Shaping a minibinder against a virion structural protein

A lone phenylalanine sits on a strand of our target, a virion structural protein, at a site that also takes in helices and loops. What does such a surface ask of a 63-residue minibinder?

Target sequence: MTTIYNATPHQINFFPKEDVQFDVTQRKFIAAVGATPIYTIEKGTPVNCKTANAPTPVIENCPVSVVGAVQFVSYDPLPEGYDIYIVSNLYRSAVQALGGDTSKLATVTDTVYSAGDVKPCGCLALAVG

Starting binder: YFFDDLSKSKKRRLYRRVRRYIRENGLLRFYYVPDNPTEKEIMALFYKIAMDFGEDKVKEILN

The two are predicted to dock like this:
Amino acid sequence: MTTIYNATPHQINFFPKEDVQFDVTQRKFIAAVGATPIYTIEKGTPVNCKTANAPTPVIENCPVSVVGAVQFVSYDPLPEGYDIYIVSNLYRSAVQALGGDTSKLATVTDTVYSAGDVKPCGCLALAVG
Amino acid sequence: YFFDDLSKSKKRRLYRRVRRYIRENGLLRFYYVPDNPTEKEIMALFYKIAMDFGEDKVKEILN
Repeated sequence: MTTIYNATPHQINFFPKEDVQFDVTQRKFIAAVGATPIYTIEKGTPVNCKTANAPTPVIENCPVSVVGAVQFVSYDPLPEGYDIYIVSNLYRSAVQALGGDTSKLATVTDTVYSAGDVKPCGCLALAVG
Repeated sequence: YFFDDLSKSKKRRLYRRVRRYIRENGLLRFYYVPDNPTEKEIMALFYKIAMDFGEDKVKEILN
């Protein structure tokens, strides 16, 4: 059985596509009334990343203030021993930018909402890699 | 979340602080932060930040 660690600060609910309708106006997947998730992955300890400004460049005769561009500088370690780790897109971007291995990282895709709600209630799938 | 029940004025104050945090930390490419948001846009941002960083991060930004 594939082992999955949820390193986000919230549980992840999975819906089958049959119980969800894509609302073309809102561009959102909406769960049918009364639909329940077919699978849930409880949260573990969440992981985060950090950014900082690059060193300020020296630019002669510049009439405006300058700062170094913001860049990713670190990301929290993940626990060992799982086949797949669910993380935020921001965290995955940090790992990728810093040359880390994203092959076991997953992000939620095809976010699902209850009708009229801006709070996600789940997703259809994980995007791995 | 703590922000679900905030008044409209408190939601807008928190929004301005969250937007400032996003701008100062170079996160604009990851978050939608319009200048004149609807209430739905405000709440969508709060949920996105809470899902990415956790509710405690949103509380920290308020301070």

Every structure here is a computed model of binder and target together, and every binding outcome is a prediction drawn from such models. Each round makes one mutation in the reference, the best binder so far. We begin with a design that the model cannot place reliably on the target.

Q: D52, in the binder's second helix, has no dependable contacts yet. What does removing its charge with D52N do?

A: The variant ranks lower, so D52 stays. Neither design has a trustworthy pose, and contacts cannot explain the difference.

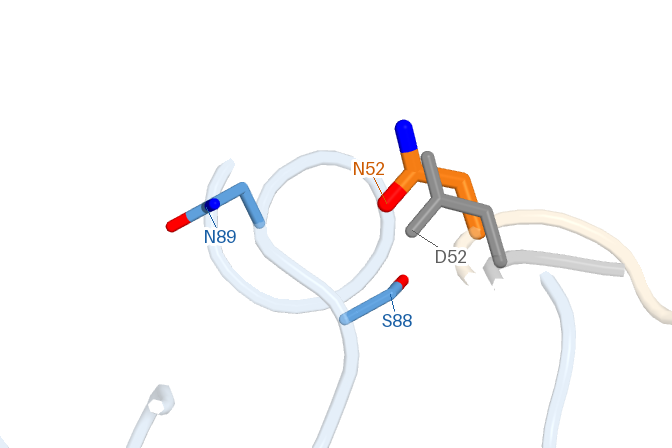
Binder mutation D52N, with the old side chain in gray, the new one in orange, and target residues S88 and N89 in blue. Only one of the repeated predictions is pictured each time, with dashes for its possible hydrogen bonds; the discussion ignores those that don't recur across predictions.

Q: L28, in a binder loop, also has no known partner. What if L28G takes its side chain away?

A: The design is predicted to bind better and becomes the reference. It now settles into a definite pose, although G28 makes no lasting contact with the target. Glycine allows backbone angles that leucine disfavors, so it may help the loop position its neighbors.

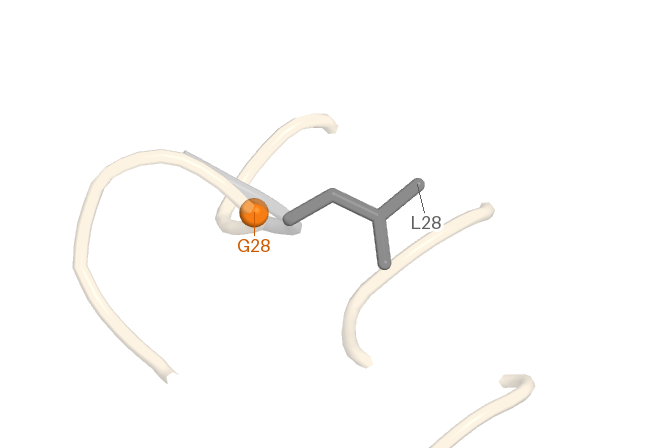
Binder mutation L28G, with no target residue near enough to draw.

Q: Y47, in the binder's second helix, rests against target V118 and K119. How does Y47S fare?

A: The modelled interaction gets much weaker, and the pose becomes uncertain. Serine keeps a hydroxyl but probably cannot replace the ring's broad contact with the valine and the lysine's hydrocarbon stem. Y47 stays.

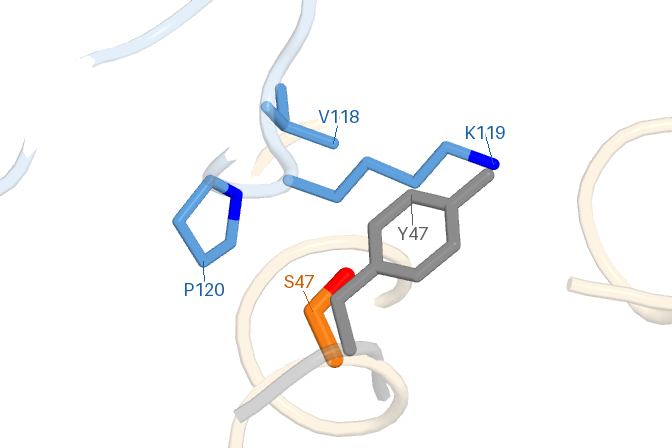
Binder mutation Y47S beside target V118, K119 and P120.

Q: The binder's first residue, Y1, also leans on target K119. What follows from Y1H?

A: It underperforms badly in silico and is set aside. No reliable pose remains. Histidine's smaller, more polar ring may be a poorer partner for the lysine.

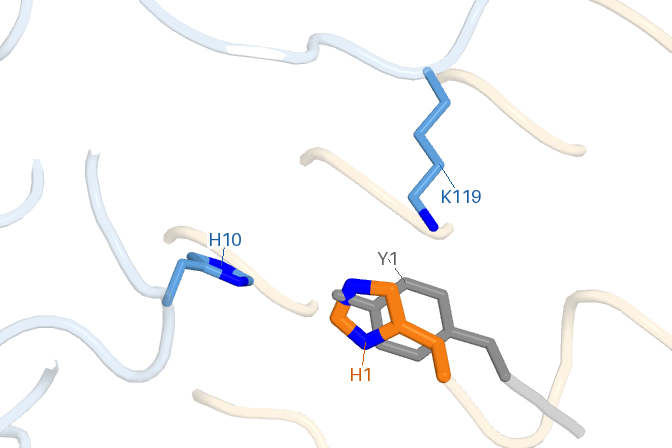
Binder mutation Y1H beside target H10 and K119.

Q: Binder loop residue L27 meets target L90, leucine against leucine. What happens with L27F?

A: This variant is far less likely to bind, by the model, so L27 is kept. With no dependable pose to inspect, we can only suggest that this version of the interface has trouble fitting the larger ring.

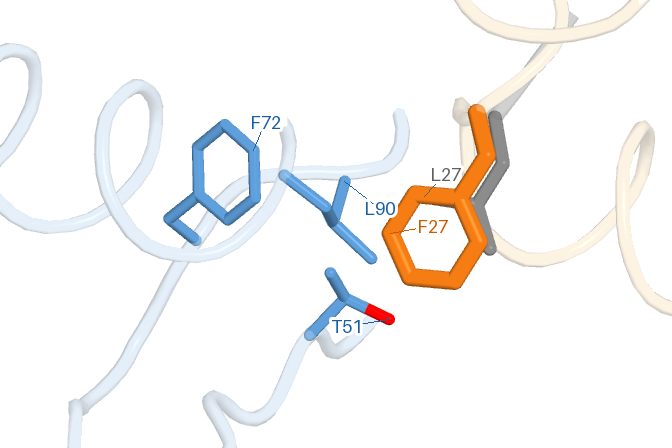
Binder mutation L27F beside target T51, F72 and L90.

Q: F53, in the binder's second helix, touches target L90 too. What does adding a hydroxyl through F53Y do?

A: It ranks far lower, and the reference is unchanged. The model can no longer place the binder with confidence. Perhaps lengthening a rigid ring crowds this spot, or leaves the hydroxyl without a partner.

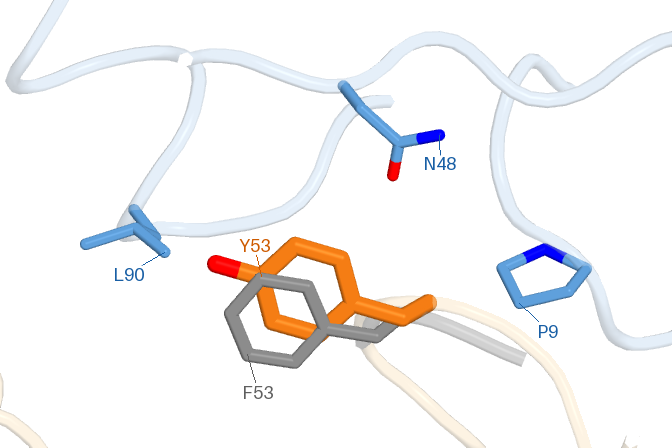
Binder mutation F53Y beside target P9, N48 and L90.

Q: M51, on the same binder helix, nestles against target H10, K119 and P120 and has a backbone hydrogen bond with H10. What about M51W?

A: Predicted binding is much worse, so M51 stays. The variant has no settled pose. Methionine can bend to fit among several neighbors, whereas tryptophan's rigid double ring is probably too bulky.

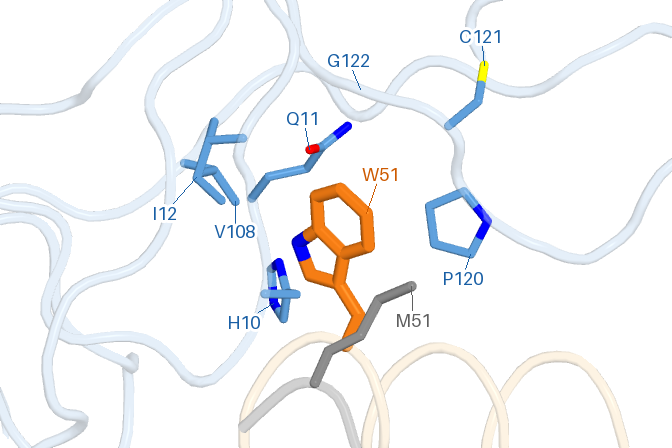
Binder mutation M51W among target residues including H10, Q11, V108 and P120.

Q: Return to binder F53 and its contact with target L90. How does F53M compare?

A: It outperforms the reference by a wide margin in silico and is carried forward alongside G28. M53 forms a backbone hydrogen bond with target N48 in place of the ring's contact with L90. Elsewhere, binder L27 eases away from target L90, and binder M51 from target K119. A slimmer, flexible side chain may let the helix seat differently, which would explain how a design can shed contacts and still rank higher.

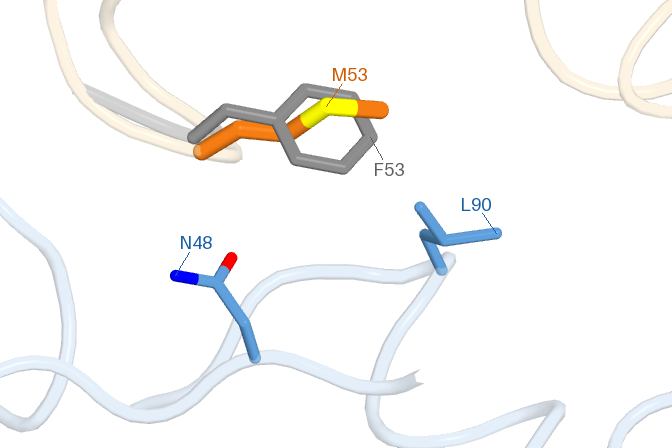
Binder mutation F53M beside target N48 and L90.

Q: A50, in the binder's second helix, only grazes target P9. What do you expect of A50G?

A: The modelled interaction gets weaker, and A50 stays. G50 grazes P9 just as alanine does, so the contacts offer no explanation. Glycine's tendency to destabilize helices is a plausible cause.

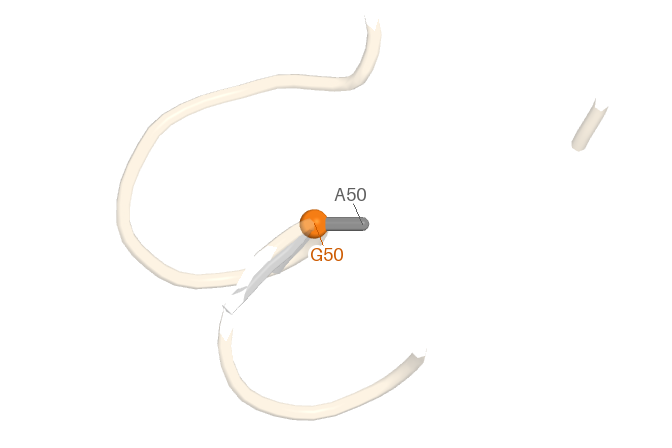
Binder mutation A50G, with no target residue near enough to draw.

Q: G54, in the binder loop just past that helix, also brushes target P9. Where does G54Y take us?

A: The design ranks far lower and is dropped. Its placement becomes unreliable. Tyrosine may not fit so close to the target, or the backbone may need glycine's freedom as it leaves the helix.

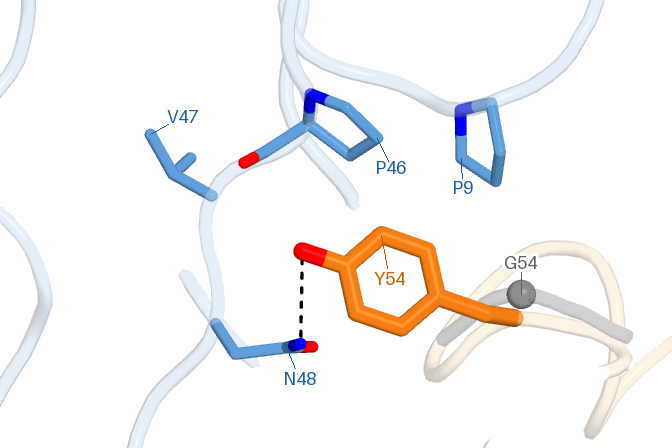
Binder mutation G54Y beside target P9, P46, V47 and N48.

Q: N25, in the binder's first helix, makes a hydrogen bond to target T51. What is the effect of N25F?

A: The variant is predicted to bind much worse, so N25 stays. F25 lies against target T51, V70, F72 and L90, while binder Y21, E24 and L27 pick up target L90, V70 and N89, respectively. But the hydrogen bond is gone, and binder F30 loses target F72, L90 and S93. The new ring seems to displace F30, and the added contacts apparently do not repay the losses.

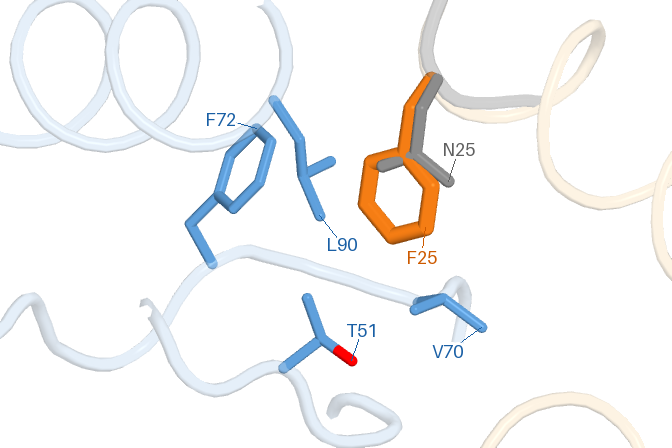
Binder mutation N25F beside target T51, V70, F72 and L90, with the old binder laid onto the new pose.

Q: In the current reference, binder L27 only skims target T51 and L90. What does L27F do in this setting?

A: The ranking is about level, and the reference keeps L27. F27 presses on target T51, F72 and L90, while binder F30 trades target F72 for N89, so gains and losses may cancel. The same mutation ranks far lower with F53 present, which suggests that position 53 affects how much bulk fits here.

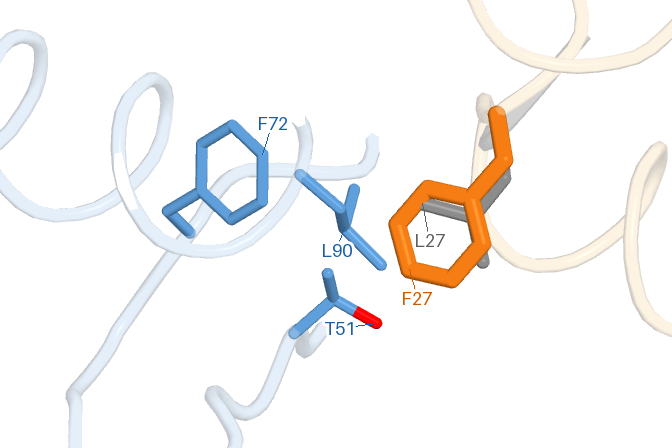
Binder mutation L27F with target T51, F72 and L90.

Q: Binder Y47 still lies against target V118 and K119. What if Y47F removes just its hydroxyl?

A: Predicted binding is essentially unchanged, and Y47 stays. F47 touches the same residues. Set beside Y47S, this points to the ring as the useful part and the hydroxyl as dispensable.

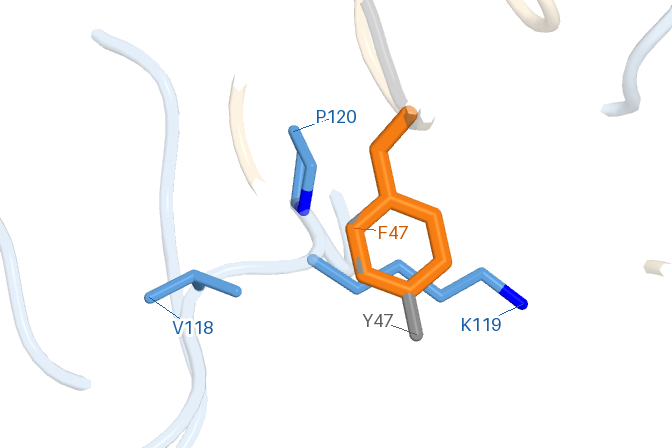
Binder mutation Y47F beside target V118, K119 and P120.

Q: Binder loop residue F30 sits against target F72, L90 and S93. How does the model judge F30E?

A: It finds the variant much less likely to bind, and F30 is retained. No convincing pose emerges. Glutamate likely fails because it replaces a broad nonpolar ring with a charge that is costly to bury against phenylalanine and leucine.

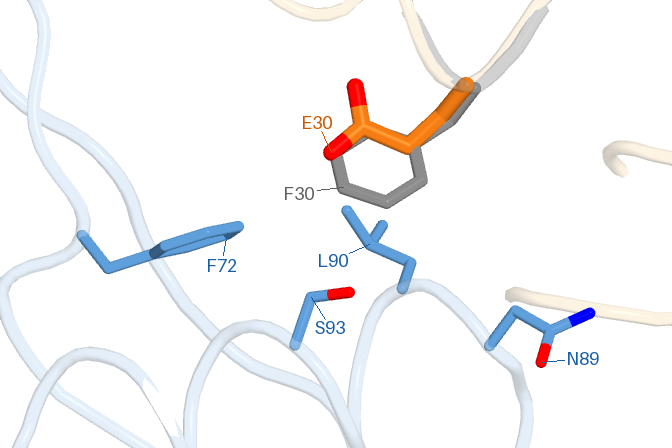
Binder mutation F30E beside target F72, N89, L90 and S93, with the variant laid onto the earlier design's pose.

Q: With M53 in place, binder Y1 continues to touch target K119. How does Y1H fare now?

A: Once again it ranks far lower, with no reliable pose, so Y1 stays. The same result in both backgrounds strengthens the inference that histidine cannot reproduce tyrosine's contact with this lysine.

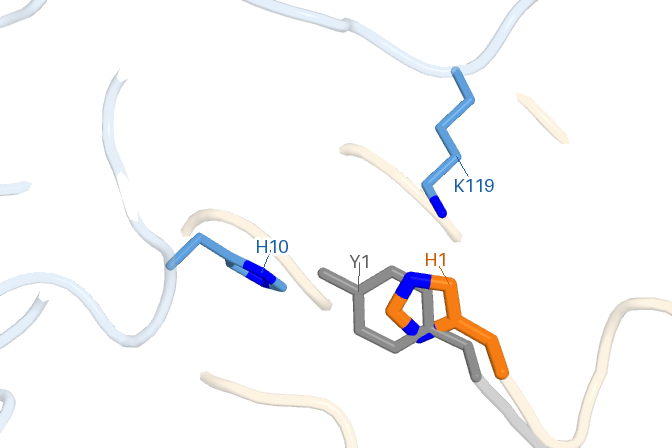
Binder mutation Y1H with target H10 and K119.

Q: Binder M53 has a backbone hydrogen bond with target N48. What comes of M53Q, a polar side chain of similar length?

A: It is predicted to bind better and becomes the reference. Q53 keeps the hydrogen bond and also rests against target L90. Its methylene groups may supply that contact while its amide stays within reach of water. Since methionine and glutamine both rank above the aromatic residues tried here, a slim, flexible shape seems to matter more than hydrophobicity.

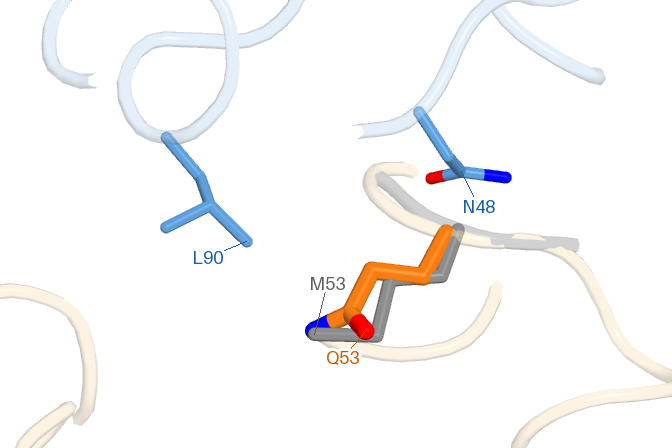
Binder mutation M53Q beside target N48 and L90.

This last reference is the best design overall. It carries L28G and F53Q, the latter reached by way of methionine, and it ranks far higher than the start, with a confidently modelled interface.

Final binder: YFFDDLSKSKKRRLYRRVRRYIRENGLGRFYYVPDNPTEKEIMALFYKIAMDQGEDKVKEILN

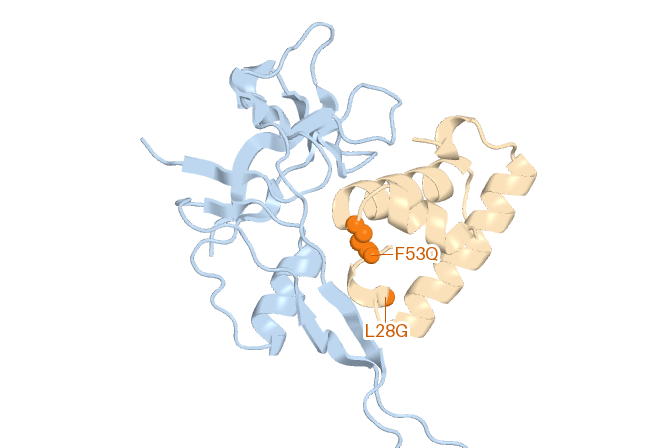
The whole final complex, with the target in pale blue, the binder in pale orange, and side chains that differ from the start as orange spheres.

So what does this target want? The predictions favor aromatic rings in two regions: binder F30 against target F72, L90 and S93, and binder Y1 and Y47 against target K119. Y47 also shares target V118 with binder K40, and phenylalanine serves about as well as that tyrosine.

Toward the end of the binder's second helix, they favor flexible, unbranched side chains. M51 fits against target H10 and P120, and Q53 against target L90, with backbone hydrogen bonds to H10 and N48, respectively. Binder N25 adds a hydrogen bond to target T51, and binder D52 touches target S88, though the evidence for keeping its charge comes only from uncertain poses. Glycine suits binder loop positions 28 and 54, while alanine is preferred to it at helical position 50.

The predictions argue against aromatic bulk at binder positions 25, 51, 53 and 54, and a ring at 27 is neutral at best. They also disfavor histidine at 1, glutamate at 30 and serine at 47. In these models, extra contacts are no guarantee of improvement, especially when they come at the expense of a ring that is already well placed.